Q: The target is a NIPSNAP family containing protein from Plantibacter, with this sequence: MITIHLRYRIDPEQLDTFTEYGRRWIRLVNRLGGDHHGYFLPAEGDNDEAFALFTFPSLAAYEQYRIAAETDPECIEAYELVRGTGCILRFERRFQRPLFGDERDEESQA

The starting binder is a nanobody, numbered sequentially along its chain: QVQLVESGGGLVQAGGSLRLSCAASGSDLEDYNVGWYRQAPGKQRELVAAIELGIFKIYADSVKGRFTLSRDNAKNTVYLQMNSLKPEDTAVYYCNVKGDRRYWGQGTQVTVSS

The two are predicted to dock like this:
């Protein structure tokens, strides 16, 4: 399994637009074979930083998602919300191995 | 620190083709917004083509259908294939990465003669 960690620098004046962008992408990633863990918006401290986390079974599955998303009409619509607006000023992607809570051990104790 | 080196510019007849390359070191281009910009004398630098959010290839209207953006991740290189070149495509072409800050290459001159 591979987790994709996205870091955004956003325009704070366009936070509402970024929130709608994130809301759409949670659904779109899930529809295209991922498991989205949420967008994390500014709250305390910096008002221009946001994160998103989602997981795919493999890098190959993530690559298939990227290929599909490029031509998917709903993905294009979501992208068009921010294209050319300055809403997303910078974008950075990292790949990480997930470590989740051990729910299987809890189930085994039943 | 990201370093960007453009190459592939030159003099070409109208209707001809060129392929520009942008090789990166210090960071993987795949992890950022990356693109090509151009600046003609006396004009503002303008977007030509970009890969945004790791997914979407975008093109300026003036080059759509003639220019093709591609990436070779193994070589950490982005290409701009320019076909059906016109005199108005004459400019210095720059590679750009939008990461923790904006990184620019030194540029490569493209000159299209009639």
């Amino acid at each position: 399994m591979i987790t994709i960690h996205l870091r955004y620098r956003i325009d704070p004046e366009q936070l509402d637009t970024f929130t709608e962008y994130g809301r759409r992408w949670i659904r779109l990633v899930n529809r295209l074979g991922g498991d989205h863990h949420g967008y994390f918006l500014p709250a305390e401290g910096d008002n221009d930083e946001a994160f998103a986390l989602f997981t795919f079974p493999s890098l190959a599955a993530y690559e298939q998602y990227r290929i599909a998303a490029e031509t998917d009409p709903e993905c294009i619509e979501a992208y068009e919300l921010v294209r050319g607006t300055g809403c997303i000023l910078r974008f950075e992607r990292r790949f990480q191995r997930p470590l989740f809570g051990d729910e299987r051990d809890e189930e085994s104790q039943a | 620190q990201v370093q960007l080196v453009e190459s592939g510019g030159g003099l070409v007849q109208a209707g001809g083709s060129l392929r520009l390359s942008c090789a990166a070191s210090g960071s993987d281009l795949e992890d950022y917004n990356v693109g090509w910009y151009r600046q003609a004398p006396g004009k503002q630098r303008e977007l030509v083509a970009a890969i945004e959010l790791g997914i979407f290839k975008i093109y300026a209207d003036s080059v759509k259908g003639r220019f093709t953006l591609s990436r070779d991740n193994a070589k950490n290189t982005v290409y701009l294939q320019m076909n059906s070149l016109k005199p108005e495509d004459t400019a210095v072409y720059y590679c750009n990465v939008k990461g923790d800050r904006r990184y620019w290459g030194q540029g490569t001159q493209v000159t299209v003669s009639s």

A: All structures and effects on binding described here are computer predictions, not measurements.

Q: What does I55L, in the binder's CDR2, do?

A: It is predicted to be strongly deleterious. Ile55 lies against the target's helical residues Arg66, Ala69 and Glu70, and with leucine the model finds no reliable binding arrangement. The two side chains are the same size but branch differently, so shape probably matters here. The starting nanobody remains the working design.

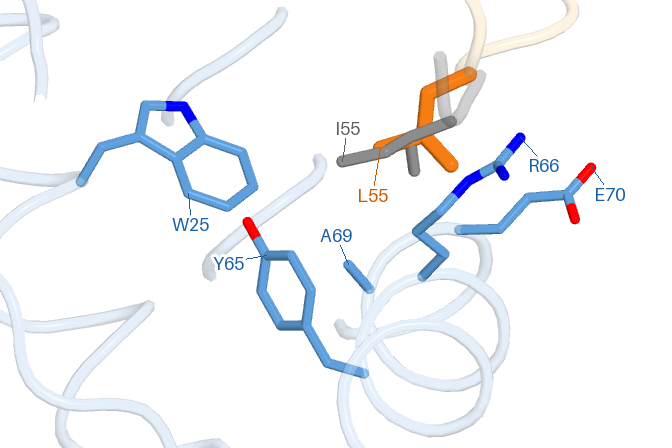
I55L beside target Arg66, Ala69 and Glu70, with the old side chain gray, the new one orange and target residues blue, as in all the close-ups. Dashes in these pictures mark polar contacts in a single prediction; the description keeps to bonds found in a majority of the models.

Q: And F56N/K98L, in CDR2 and CDR3?

A: This pair is also predicted to be strongly deleterious, leaving the complex uncertain. The binder's Phe56 packs against target Trp25, Glu70, Cys75, Ile76 and Tyr79, whereas its Lys98 only grazes the strand from Leu89 to Phe91. A small, polar asparagine seems ill suited to that largely hydrophobic patch, though the two replacements cannot be judged separately.

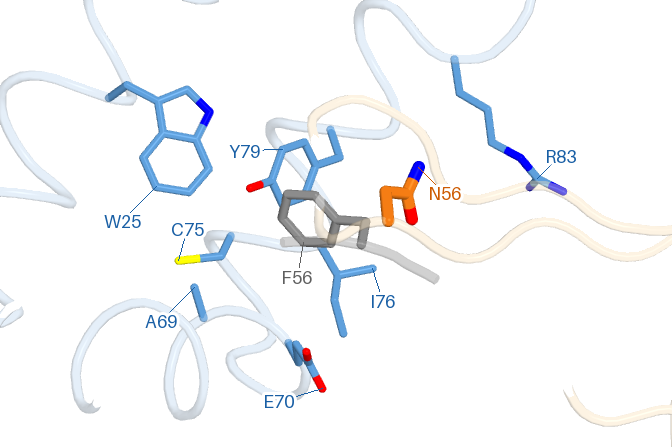
F56N near target Trp25, Cys75, Ile76 and Tyr79.

Q: What about I58D, further along CDR2?

A: The predicted effect is neutral. Ile58 rests on the target's Tyr79 and Arg83. Aspartate hydrogen-bonds to Tyr79 and forms a salt bridge with Arg83 while still touching it, but the binder's Glu52 loses its own hydrogen bond to Tyr79. Gains and losses may cancel, and Ile58 stays.

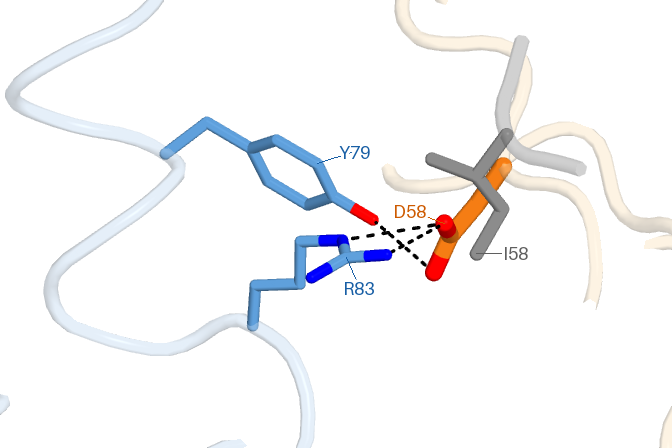
I58D with target Tyr79 and Arg83.

Q: How does E52P, in the same loop, fare?

A: It is predicted to be severely deleterious, and no convincing complex emerges. The binder's Glu52 both touches and hydrogen-bonds to target Tyr79. Proline cannot make that bond, and its ring constrains the backbone, which could distort CDR2.

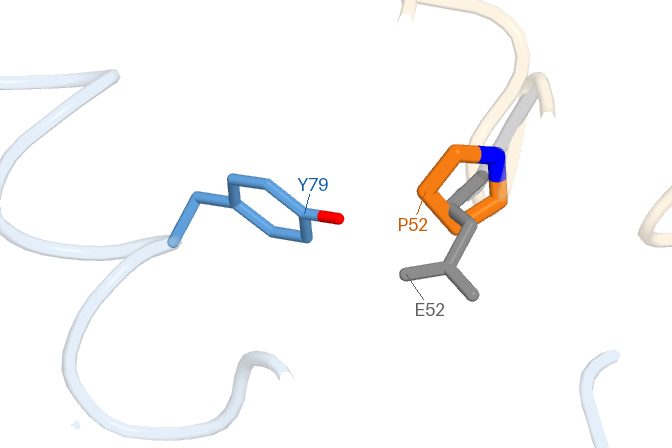
E52P near target Tyr79, with the variant laid onto the earlier design's pose.

Q: What happens with E52I/G54D?

A: Together they are predicted to be strongly deleterious, again without a dependable pose. Isoleucine cannot replace Glu52's hydrogen bond to target Tyr79. The binder's Gly54 bonds through its backbone to target Arg66, and although aspartate would complement that charge, the loop may need glycine's small size or flexibility. Either replacement could be responsible.

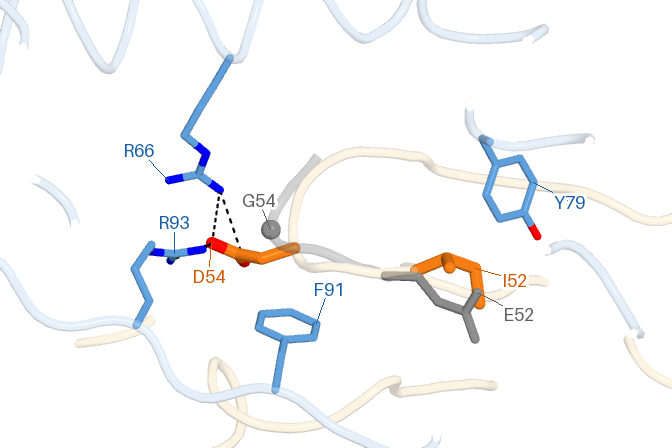
E52I/G54D among target Arg66, Tyr79, Phe91 and Arg93.

Q: And Y32R/I55V, spanning CDR1 and CDR2?

A: The prediction is strongly deleterious, with the binder's placement unresolved. Its Tyr32 normally leans on Glu92 in the target's strand, so arginine offers an opposite charge but gives up the ring. Valine keeps isoleucine's branching with one carbon fewer to lay against the target's Arg66 helix. Their separate effects are unknown.

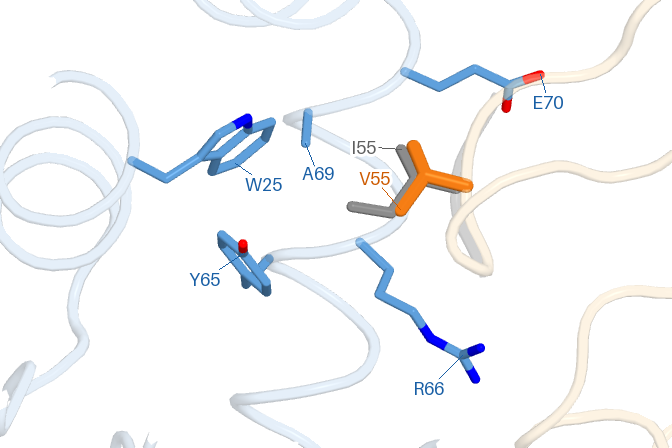
I55V near target Arg66, Ala69 and Glu70.

Q: What does D31T/Y32H do in CDR1?

A: This variant is predicted to be neutral. Thr31 keeps the packing and backbone-to-backbone hydrogen bond that Asp31 makes with target Arg93, but loses the salt bridge. His32 only brushes target Phe91 and Glu92, while the binder's Gly99 gains a backbone hydrogen bond to Arg90. The salt bridge at 31 thus looks dispensable. Neither replacement is kept.

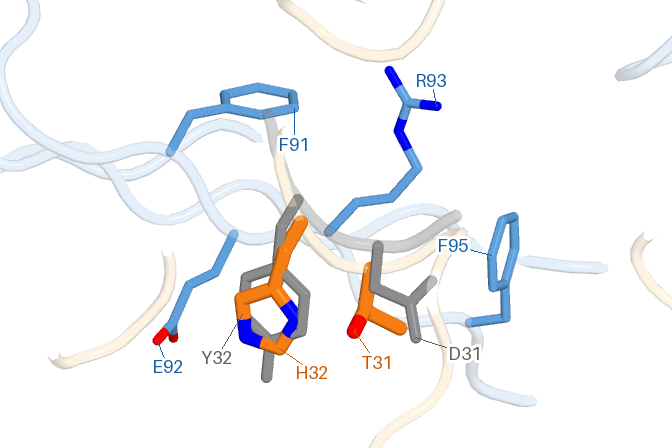
D31T/Y32H alongside target Phe91, Glu92 and Arg93.

Q: What about L53W in CDR2?

A: Tryptophan here is predicted to be highly deleterious. The binder's Leu53 nestles among target Tyr21, Tyr79, Ile88 and Phe91, and the variant has no trustworthy pose. Tryptophan suits such aromatic and hydrophobic neighbors chemically, but its fused rings may be too bulky.

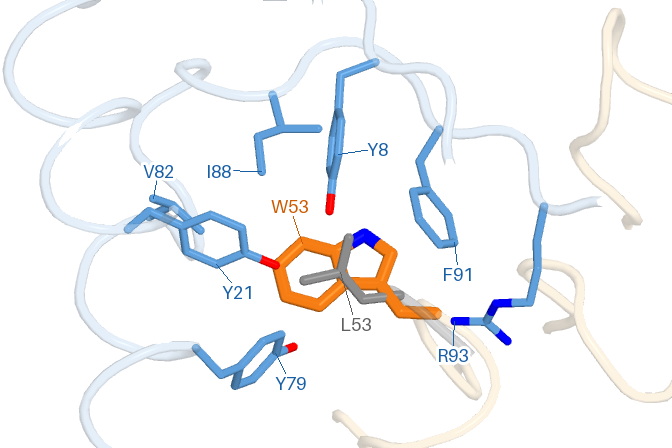
L53W among target Tyr21, Tyr79, Ile88 and Phe91.

Q: How does I55A/F56Y turn out?

A: It is predicted to be strongly deleterious, and the model cannot settle on a complex. Alanine removes most of the side chain that meets target Arg66, Ala69 and Glu70, while tyrosine adds a hydroxyl to the ring beside Trp25 and Tyr79. Given the sensitivity of position 55, alanine is a plausible cause, but this pair does not isolate it.

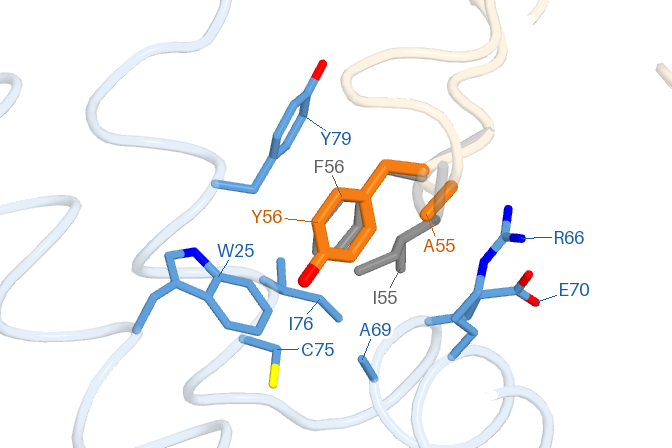
I55A/F56Y near target Trp25, Arg66, Ala69, Glu70 and Tyr79.

Q: And I55G alone?

A: A large deleterious effect is predicted, with no reliable pose. Glycine leaves no side chain to cover the target's helix and probably loosens CDR2 as well.

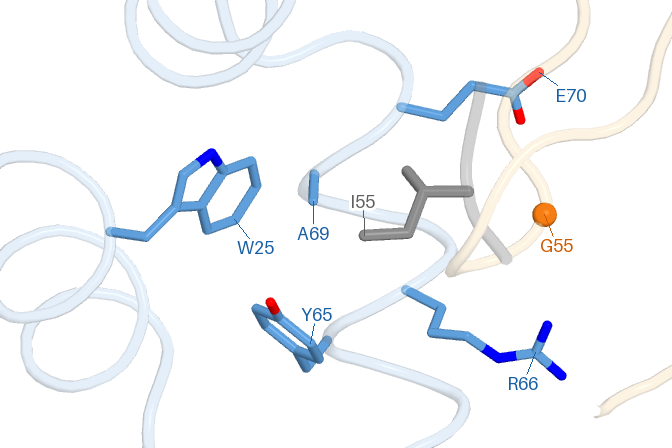
I55G near target Arg66, Ala69 and Glu70, with the variant laid onto the earlier design's pose.

Q: What about I55K?

A: Lysine, too, is predicted to be strongly deleterious, and its placement is uncertain. It could in principle pair with target Glu70, but Arg66 is also nearby, and a long, flexible chain is a poor copy of isoleucine. Every variant altering position 55 suggests a need for isoleucine's particular hydrophobic shape.

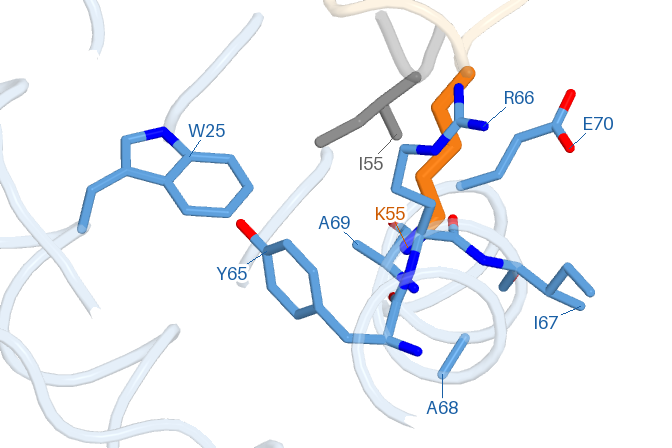
I55K near target Arg66, Ala69 and Glu70, with the variant laid onto the earlier design's pose.

Q: What does L53Y do?

A: This one is predicted to be neutral. Tyrosine keeps leucine's packing against target Tyr79, Ile88 and Phe91 but loses Tyr21. The site apparently has room for one ring, though not for tryptophan's two. Leu53 is retained.

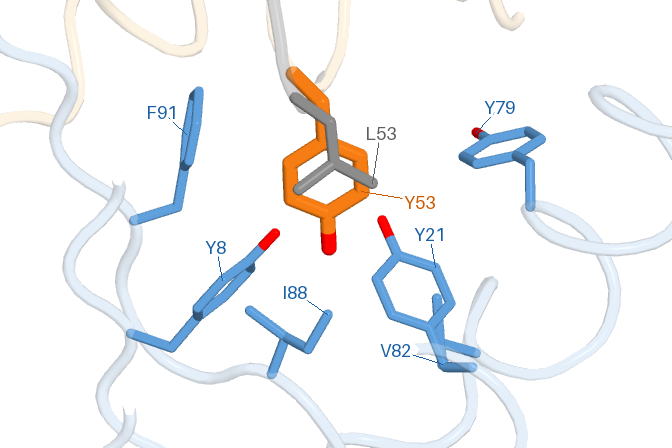
L53Y among target Tyr21, Tyr79, Ile88 and Phe91.

Q: And Y32I in CDR1?

A: Its predicted effect is neutral as well. Unlike Tyr32, which touches target Glu92, isoleucine makes no persistent contact. The binder also loses Asp31's backbone bond to Arg93 and Asn33's packing on Phe91. The contacts do not explain why this costs so little. The working design is still the starting sequence.

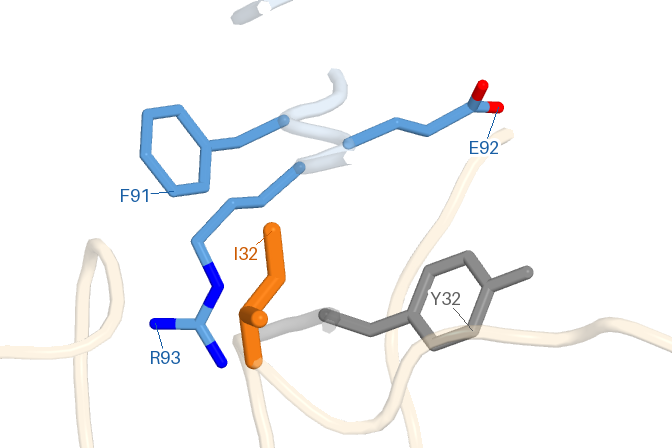
Y32I beside target Phe91, Glu92 and Arg93.

Q: How does E30D/D31S, also in CDR1, fare?

A: The pair is predicted to be strongly beneficial. Asp30 keeps Glu30's salt bridges with target Arg66 and Arg93 and its backbone hydrogen bond to Arg93, though it no longer packs on that residue. Ser31 keeps the backbone-to-backbone bond with Arg93, trading Asp31's salt bridge and packing for another hydrogen bond to the Arg93 backbone. In CDR3, Asp100 gains a backbone bond to target Arg90.

The smaller side chains may let CDR1 sit better against the strand, but neither can be credited alone. Both enter the working design.

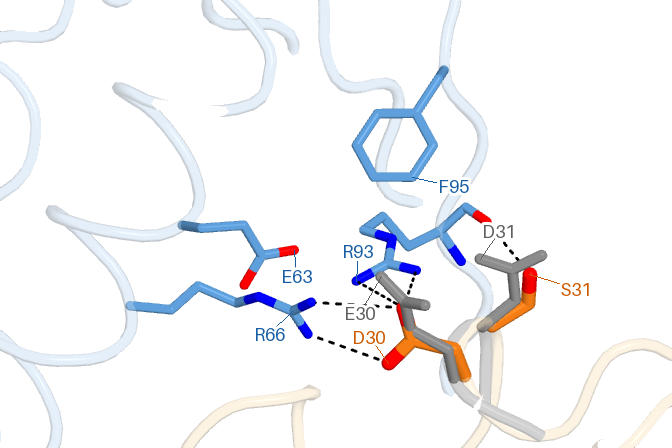
E30D/D31S with target Glu63, Arg66 and Arg93.

Q: What does R102D in CDR3 do on that background?

A: It is predicted to be beneficial. The binder's Arg102 barely reaches target Arg90, which carries the same charge, whereas aspartate forms a salt bridge with it. Backbone hydrogen bonds to Arg90 now come from Gly99 and Arg101 instead of Asp100, and Tyr32 gains a hydrogen bond to target Glu92. Complementary charge probably helps secure CDR3 on the strand. R102D joins the working design.

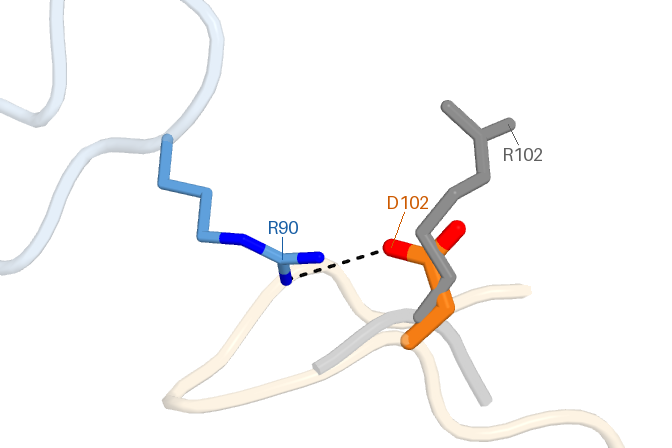
R102D facing target Arg90.

Q: And F56Y by itself?

A: The prediction is neutral. Tyrosine still packs against target Trp25, Glu70 and Tyr79, and it newly touches Ala69 and hydrogen-bonds to its backbone. Contacts with Cys75 and Ile76 disappear, as does the binder's Glu52 packing on Tyr79. This tolerance points toward alanine as the problem in I55A/F56Y, although the background differs. Phe56 stays.

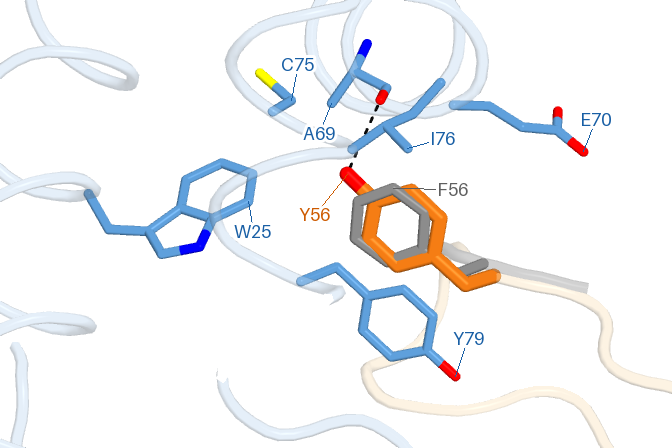
F56Y among target Trp25, Ala69, Glu70 and Tyr79.

Q: What about D30N/L53D?

A: That combination is predicted to be strongly deleterious. Asn30 avoids Asp30's like-charge approach to target Glu63, but its salt bridges with Arg66 and Arg93 become uncharged-side-chain hydrogen bonds. Asp53 hydrogen-bonds to target Tyr21 and gives up all of leucine's packing. The binder's Asn33 gains contact with Phe91, while Arg101 loses its bond to Arg90. Weaker charge pairing and a carboxylate in a hydrophobic site could both contribute, and neither replacement is kept.

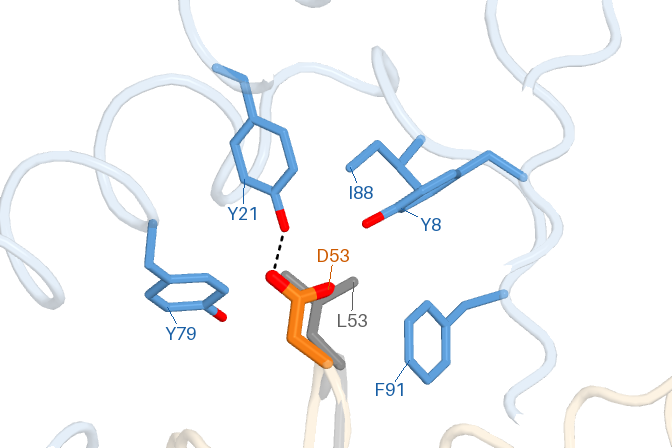
L53D among target Tyr21, Tyr79, Ile88 and Phe91.

Q: And Y32F/F56S?

A: This variant is predicted to be deleterious. Phe32 still packs on target Glu92 but cannot hydrogen-bond to it. Ser56 abandons the patch around Trp25 and touches only Arg83, while the binder's Glu52 loses Tyr79 and Gly54 loses its bond to Arg66. New contacts, from Ser31 to Arg93 and from Asn33 to the backbone of target Ile88 and Leu89, do not compensate. Losing the ring at 56 is the likelier cause, though it is not isolated. The working design is unchanged.

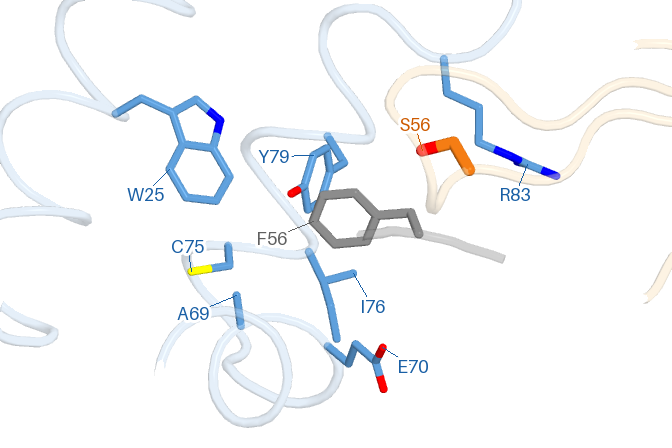
F56S near target Trp25, Tyr79 and Arg83.

Q: Which design comes out best overall?

A: The one carrying E30D/D31S/R102D, which has a confidently modelled interface and is predicted to bind much better than the start: QVQLVESGGGLVQAGGSLRLSCAASGSDLDSYNVGWYRQAPGKQRELVAAIELGIFKIYADSVKGRFTLSRDNAKNTVYLQMNSLKPEDTAVYYCNVKGDRDYWGQGTQVTVSS

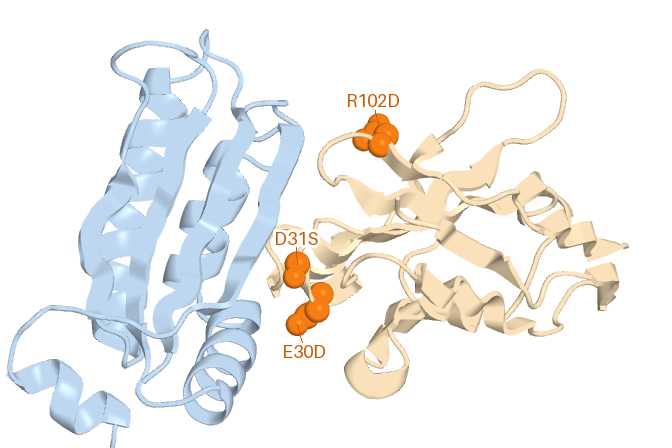
The final complex, with the target pale blue, the binder pale orange and side chains that differ from the start as orange spheres.

Q: What does this target want from a binder?

A: The predictions favor a closely fitted, largely hydrophobic CDR2. That means isoleucine at 55 against the target's Arg66 helix, phenylalanine or tyrosine at 56 near Trp25 and Tyr79, and leucine or tyrosine at 53 beside Ile88 and Phe91. Glu52 and Gly54 supply hydrogen bonds and appear worth keeping, while 58 accepts isoleucine or aspartate.

Along the target's strand, they favor acidic residues facing arginines: Asp30 toward Arg66 and Arg93, and Asp102 toward Arg90. Ser31, paired with Asp30, bonds to the Arg93 backbone, and position 32 is comparatively forgiving.

They argue against replacing Ile55, or putting proline at 52 or tryptophan at 53. On the less direct evidence of paired replacements, they also disfavor small polar residues at 56, and aspartate at 53 combined with loss of the charge at 30.